# Side-chain replacements in a minibinder for an Hpt domain protein

The starting design is a 92-residue minibinder that rests its first two helices against a largely helical Hpt domain-containing protein from Paracoccaceae.

Target sequence: MGLDAFQEVVDLFFIEVEEALEALMHGPGLEAQLHFLKGAALNLGFTEFAALCQSGETMAAAGRPREVRLHLIRAAYGTARDHFLAEWEWRLAA

Starting design: EEAREFRKRYKRARKRVKKMIRAAKELLKELKKNKKNGEELSEEIKEVLRLAHKIVQGQYKGSRKAYKEFEDDEELEELLEEFYEEFEEVMQ

In silico complex, binder last:
């Protein structure tokens, strides 16, 4: 089938996003971090994850970075990732 | 110290983008072999290719926003252009 290379593309994407999620901290730079994560989320259609990143980005830009709920953002990513992998595993198994 | 850390992050980002482009090119190469067997690509496989293209393009674009040094990376740009050309060829 030759889809191992597709899996590698996806794996490299997830590594990049997960490193960015691990680096999230309340403080300067949070707005830019969330902007990056929002773009990454939209690339795969992770709409709930993207919406939370957008909300956090807006809050950080308004001078309220400490109010951003990082645990919710990380959880939304995990849910989206699990759904994506399950969906593609099903689609490609056929 | 901050400059050193920034440069390390740039190098990691560059390495991942380059590896991602090469993996996507390998995907195209493998699917081109399947197409040579007289088979049209299924809509499912075309969707896989469109997703890979979207990921590569988005990752490069995001990295370029984060690291200005990507603008002067001729090797990476050539690799990306080759990928785009190969993508269009396969999707015909």
């Amino acid at each position: 089938m030759g889809l191992d290379a597709f899996q590698e593309v996806v794996d490299l994407f997830f590594i990049e996003v997960e490193e960015a999620l691990e680096a999230l901290m309340h403080g300067p730079g949070l707005e830019a971090q969330l902007h990056f994560l929002k773009g990454a989320a939209l690339n795969l259609g992770f709409t709930e994850f993207a919406a939370l990143c957008q909300s956090g980005e807006t809050m950080a830009a308004a001078g309220r970075p400490r109010e951003v709920r990082l645990h919710l953002i990380r959880a939304a990513y995990g849910t989206a990732r699990d759904h994506f992998l399950a969906e593609w595993e099903w689609r490609l198994a056929a | 110290e901050e400059a050193r850390e920034f440069r390390k992050r740039y190098k990691r980002a560059r390495k991942r983008v380059k590896k991602m482009i090469r993996a996507a090119k390998e995907l195209l190469k493998e699917l081109k072999k399947n197409k040579k067997n007289g088979e049209e690509l299924s809509e499912e496989i075309k969707e896989v290719l469109r997703l890979a293209h979207k990921i590569v393009q988005g990752q490069y674009k995001g990295s370029r926003k984060a690291y200005k040094e990507f603008e002067d990376d001729e090797e990476l740009e050539e690799l990306l252009e080759e990928f785009y050309e190969e993508f269009e060829e396969v999707m015909q």

On binder helix 1, M20 and L27 cover target L12, F13 and F6, while binder R16 forms salt bridges to target E16 and E19. On helix 2, binder V48, L51 and I55 meet a nonpolar surface made of target F6, V9, F13, L44, F84 and W88. Nearby, binder E44 and E47 pair with target R91.

All structures and outcomes here are computed rather than measured, with effects judged by comparing predicted interfaces. Each candidate is built from the baseline, the best design so far, and compared with it. Replacements always refer to binder residues.

## L51→A

What follows from L51→A in helix 2?

Result: Predicted affinity decreases. The leucine reaches target F6, L44, F84 and W88, whereas alanine keeps only F6. Shortening it probably leaves a hydrophobic hollow unfilled, and new contacts from binder R12 to target E19 and binder A52 to target F6 do not compensate. L51 stays.

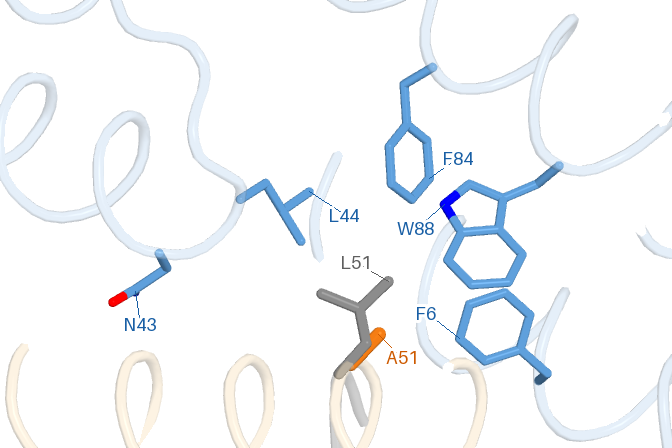
L51→A beside target F6, N43, L44, F84 and W88, with the old side chain gray, the new one orange and target residues blue. The close-ups each come from a single predicted structure, whose polar contacts are dashed; only those that persist from model to model count as bonds in the text.

## R16→E, E44→Q, A52→E and K65→N

How does a candidate combining R16→E, E44→Q, A52→E and K65→N fare?

Result: It is far inferior by the score, and no reliable binding arrangement emerges. In the baseline, binder R16 pairs with target E16 and E19, binder E44 pairs with target R91, and binder K65 hydrogen-bonds to target H35. Glutamate at binder position 16 could repel the target's acids, and at 52 it would bring charge near target F6. The causes cannot be separated, and none of these replacements is kept.

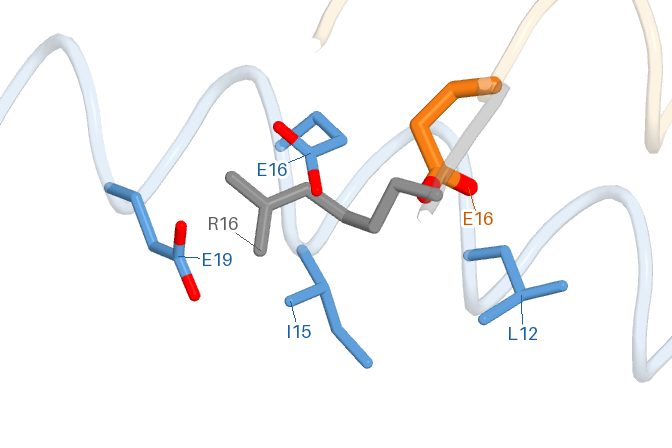
R16→E with target L12, I15, E16 and E19.

## A23→F and Q57→R

What happens with A23→F in helix 1 and Q57→R in helix 2?

Result: The candidate outperforms the baseline in silico. Binder F23 retains alanine's contact with target E8 and extends to L12, while position 57 has no consistent partner before or after. Binder R16 also gains target L12, and binder Q59 gains target F13. Added nonpolar coverage may help, but neither replacement can be credited alone. Both enter the baseline.

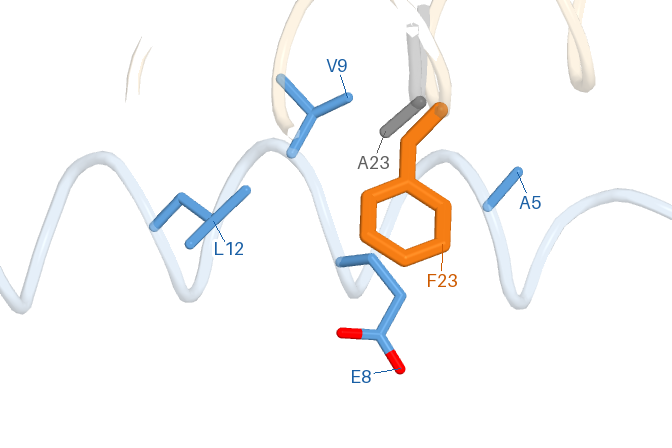
A23→F with target A5, E8, V9 and L12.

## A13→R

What does A13→R do in helix 1?

Result: This candidate is expected to be a stronger binder. The alanine has no lasting target contact, but arginine lies against target E16 and forms a salt bridge with it. A long, positive side chain appears well suited to this acidic patch. R13 is carried forward.

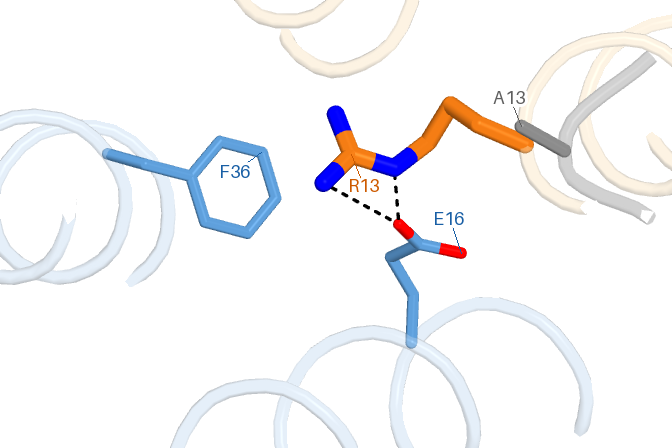
A13→R with target E16 and F36.

## V48→L

How does V48→L in helix 2 compare?

Result: It brings a predicted loss. Valine and leucine both touch target F6 and W88, so the contacts do not explain the difference. The larger leucine may fit less comfortably against those rings. V48 remains.

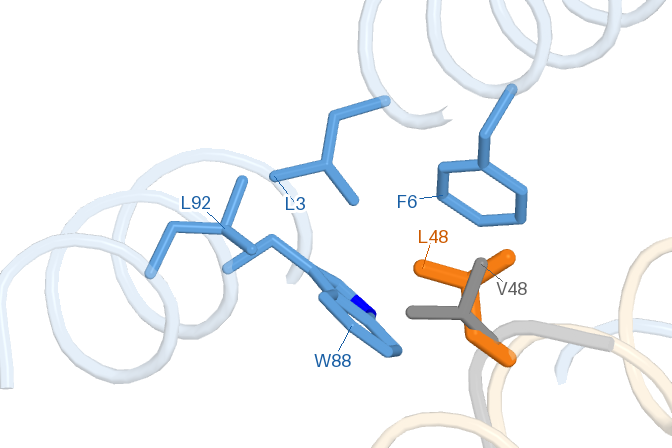
V48→L with target L3, F6, W88 and L92.

## K61→I

What is the effect of K61→I in helix 2?

Result: Predicted affinity is essentially unchanged. Neither side chain engages the target consistently, which may be why exchanging a charge for a hydrocarbon matters little. The baseline keeps K61.

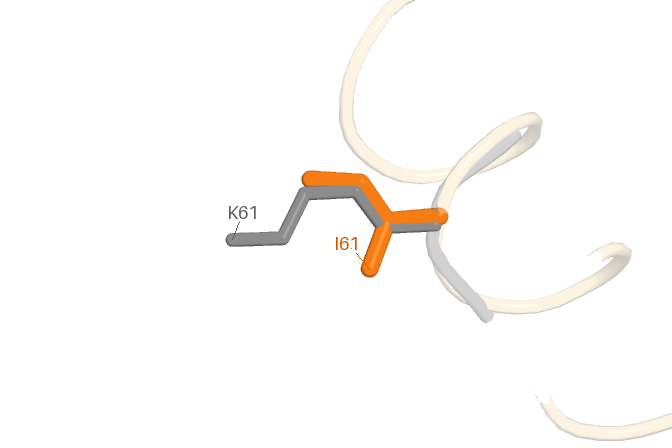
K61→I, with no target residue near enough to be drawn.

## A3→G and V48→L

What comes of pairing A3→G in helix 1 with V48→L in helix 2?

Result: The pair underperforms in silico. Binder position 3 has no regular contact with either residue in place, and L48 again meets the same target F6 and W88 as valine. Since V48→L loses on its own, it could account for the outcome, leaving glycine's effect uncertain. Neither is adopted.

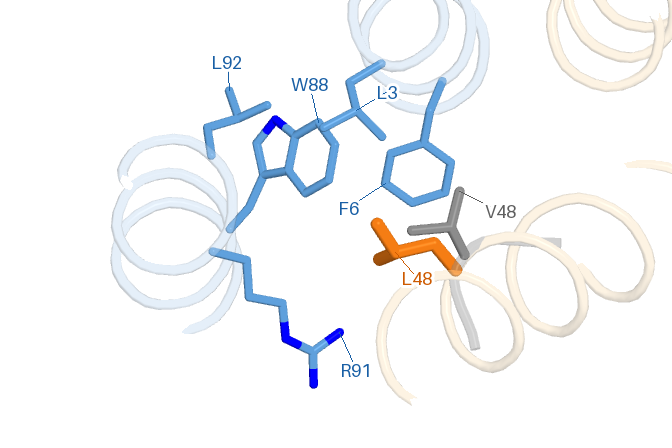
V48→L with target L3, F6, W88, R91 and L92.

## R12→L, K19→R, F23→I and E44→L

How does the design respond to R12→L, K19→R, F23→I and E44→L?

Result: Predicted affinity decreases sharply. Binder position 12 loses its salt bridge to target E19, and binder I23 exchanges target L12 for A5 and V9 while keeping E8. Binder E26 and L27 lose target A5 and F6, respectively.

There are additions too: binder R19 pairs with target E8, and binder L44 rests against target R91 and L92, where glutamate only grazed R91. The lost helix 1 contacts may outweigh these, although no single cause is isolated. The baseline stands.

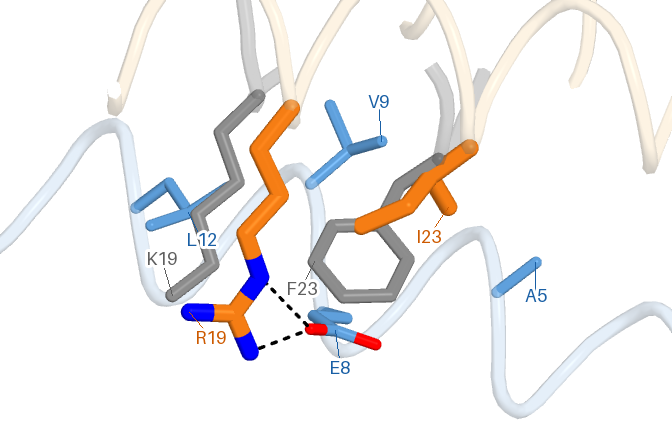
F23→I and K19→R with target A5, E8, V9 and L12.

## F23→A

What happens when F23→A restores the original helix 1 residue?

Result: The candidate is about level with the baseline by the score. Alanine keeps target E8 and gives up L12. The ring thus seems dispensable in this background, a reason not to credit the earlier joint gain to it alone. F23 is retained.

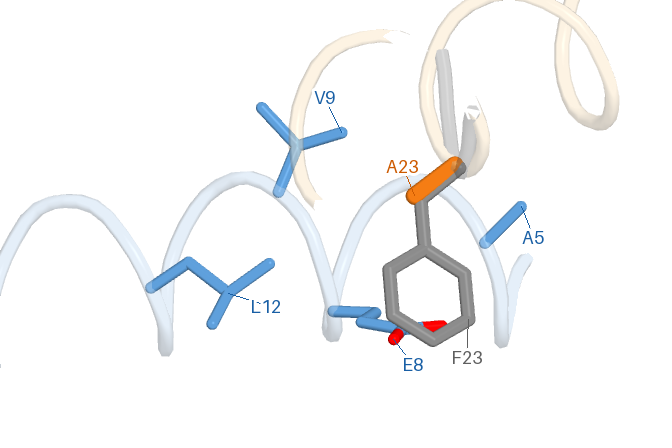
F23→A with target A5, E8, V9 and L12.

## E26→R, I45→Q, A52→N and I55→K

Where do E26→R, I45→Q, A52→N and I55→K leave the design?

Result: The predicted loss is large, and the candidate cannot be placed on the target with confidence. In the baseline, binder E26 meets target A5, while binder I45 and A52 only brush target L3 and F6. Binder I55 sits against target V9, F13 and L44, where burying a lysine's charge would be costly. That is a plausible but untested cause, and the whole set is discarded.

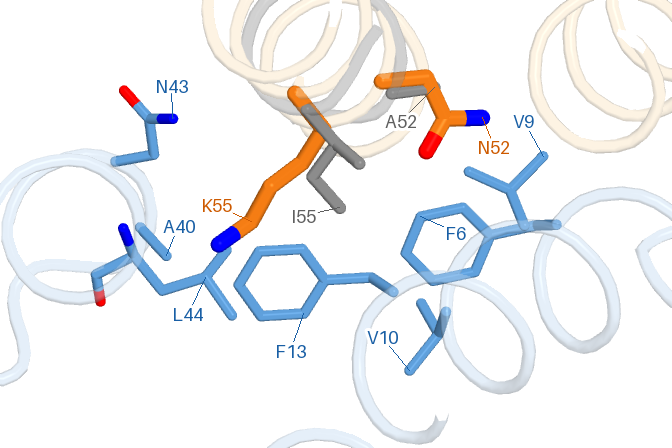
I55→K and A52→N laid onto the earlier design's pose, with target F6, V9, V10, F13, A40, N43 and L44.

## L27→I, N34→F, K54→R and I55→Q

What do L27→I, N34→F, K54→R and I55→Q produce together?

Result: This is expected to be a much weaker binder, with no dependable modelled placement. Beforehand, binder L27 touches target F6, binder K54 touches target N43, and binder N34 has no regular partner. Binder I55 again becomes polar, which suggests that its nonpolar surroundings suit even a neutral amide poorly, though the other replacements may contribute. Nothing is carried forward.

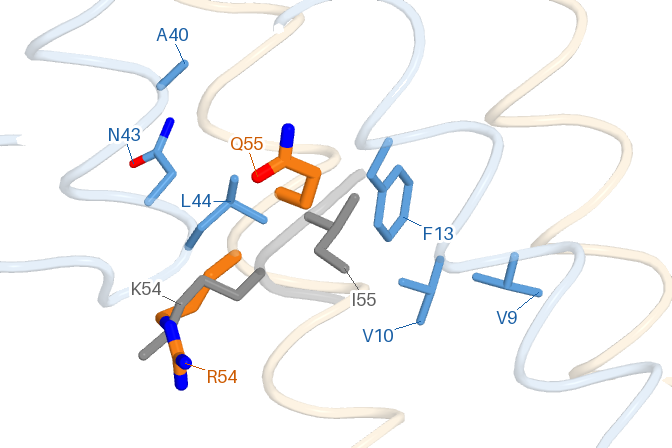
I55→Q and K54→R with target V9, V10, F13, A40, N43 and L44.

## K19→R and K61→I

How do K19→R in helix 1 and K61→I in helix 2 compare with the baseline?

Result: There is no clear predicted gain or loss. Binder R19 preserves the positive charge but touches target L12 more lightly than lysine does, and position 61 still lacks a steady partner. The extent of that L12 contact seems to matter little. Both lysines stay.

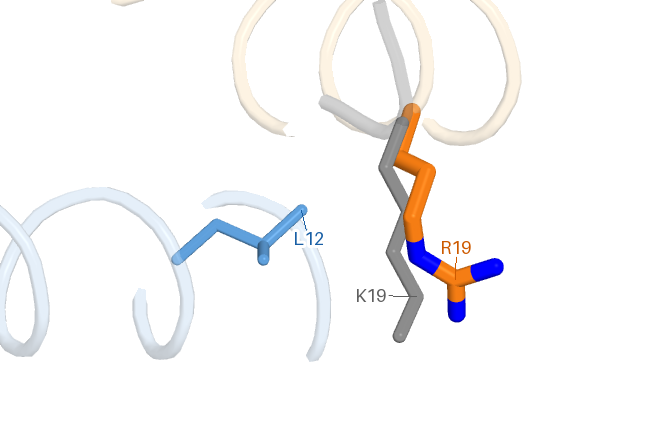
K19→R with target L12.

## E30→R and L51→R

What is the outcome of E30→R in helix 1 with L51→R in helix 2?

Result: The candidate underperforms badly in silico, and its position on the target is unresolved. Binder E30 previously touches target G2, while binder L51 sits among target F6, L44, F84 and W88. Taken with the alanine result, this suggests that position 51 needs both bulk and nonpolar character, although E30→R may share responsibility. The baseline is unchanged.

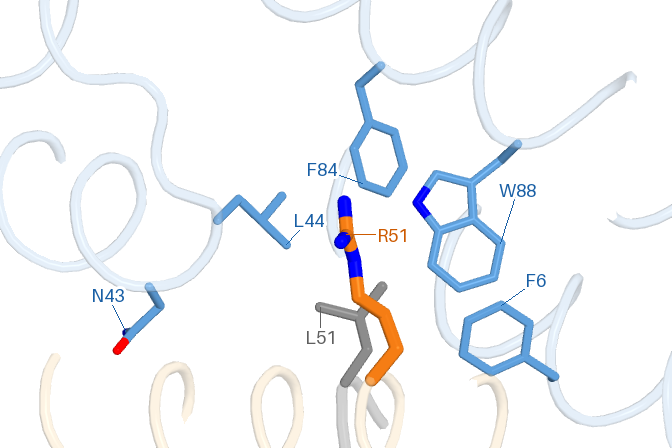
L51→R with target F6, N43, L44, F84 and W88.

## R16→Q and F23→V

What do R16→Q and F23→V do in helix 1?

Result: The combination is inferior by the score. Binder Q16 touches target E16 but lacks arginine's salt bridges to E16 and E19 and its contacts with L12 and I15. Binder V23 trades target L12 for A5 and V9, and binder E26 loses target A5. The missing charge is a likely contributor, but valine could matter too, since isoleucine shifts similarly in another losing candidate. Neither is kept.

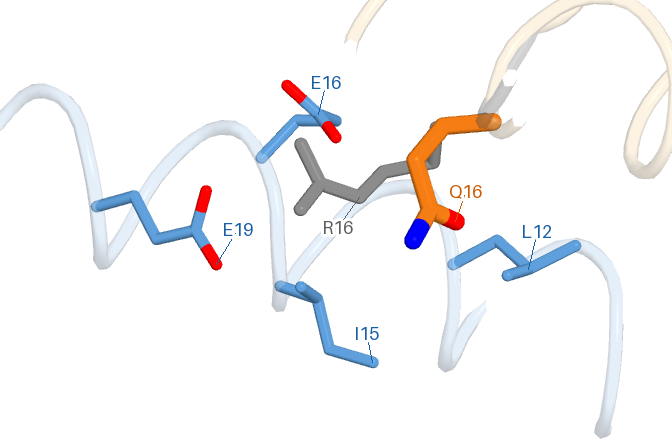
R16→Q with target L12, I15, E16 and E19.

## E26→K, A52→S, Q59→M and K61→I

How does a candidate with E26→K, A52→S, Q59→M and K61→I perform?

Result: Predicted affinity increases. Binder Q59 touches target F13, whereas the flexible, nonpolar methionine spans F13, E16 and F36. Binder K26 keeps target A5, binder S52 still only skims target F6, and binder I61 has no consistent partner. Methionine's wider coverage is the most visible explanation, but it is not tested alone. All four replacements join the baseline.

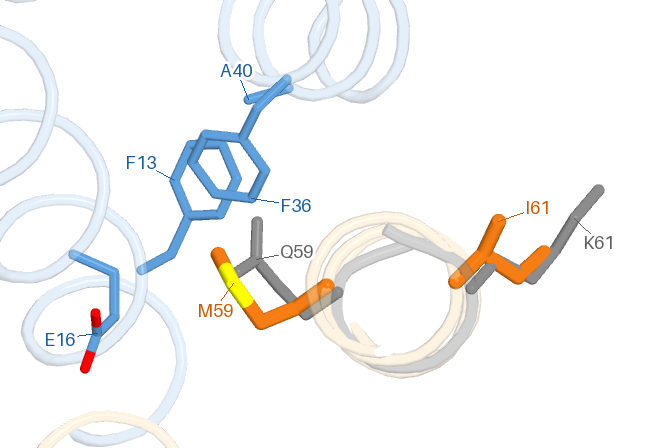
Q59→M and K61→I with target F13, E16, F36 and A40.

## M20→I and K54→D

What follows from M20→I in helix 1 and K54→D in helix 2?

Result: The candidate is expected to be a weaker binder. Binder I20 keeps target L12 but loses F13, perhaps because it is shorter than methionine, while binder D54 meets target N43 more fully than lysine does. Binder L27, I55 and K65 gain target G2, V10 and H35, respectively, but binder E44 loses its salt bridge to target R91 and binder I45 loses target L3. The interface appears to shift, and neither replacement can be singled out. Both are dropped.

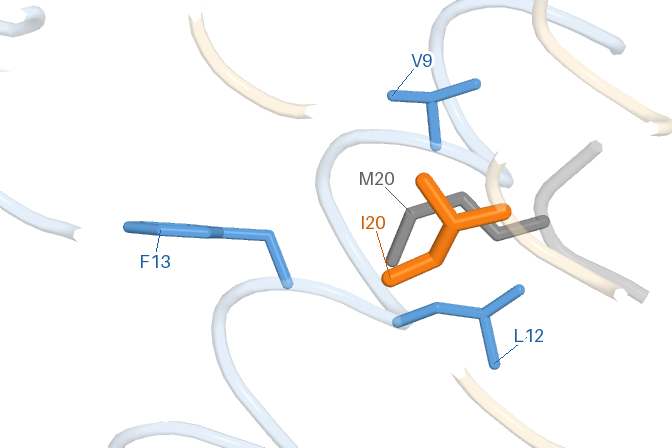
M20→I with target V9, L12 and F13.

## The final design

The best design carries A13→R, A23→F, E26→K, A52→S, Q57→R, Q59→M and K61→I. It shows a large predicted gain over the start, and its interface is modelled with confidence.

Final sequence: EEAREFRKRYKRRRKRVKKMIRFAKKLLKELKKNKKNGEELSEEIKEVLRLSHKIVRGMYIGSRKAYKEFEDDEELEELLEEFYEEFEEVMQ

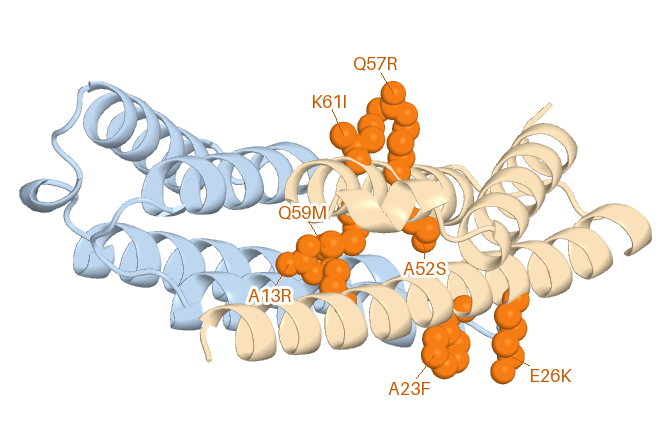
The whole final complex, with the target pale blue, the binder pale orange and side chains that differ from the start as orange spheres.

## What this target wants from a binder

The predictions favor a closely fitted nonpolar core. Binder L51 fills the space among target F6, L44, F84 and W88, and valine is preferred to leucine at binder position 48. Binder I55, M20 and L27 extend the coverage across target V9, F13, L12 and F6. Methionine at binder position 59 adds target F36, though its support comes from a combined change.

Around that core, the predictions favor complementary charge. Binder R12, R13 and R16 face target E16 and E19, with R13 the only gain isolated to one replacement, while binder E44 and E47 pair with target R91. Binder position 61 accepts lysine or isoleucine, and position 23 accepts alanine or phenylalanine.

The changes to avoid on this computed evidence are shrinking binder L51 to alanine and enlarging V48 to leucine. Combined replacements also argue, less directly, against polar or charged side chains at binder positions 51 and 55, shortening M20, and removing the positive charges that face the target's acidic patch.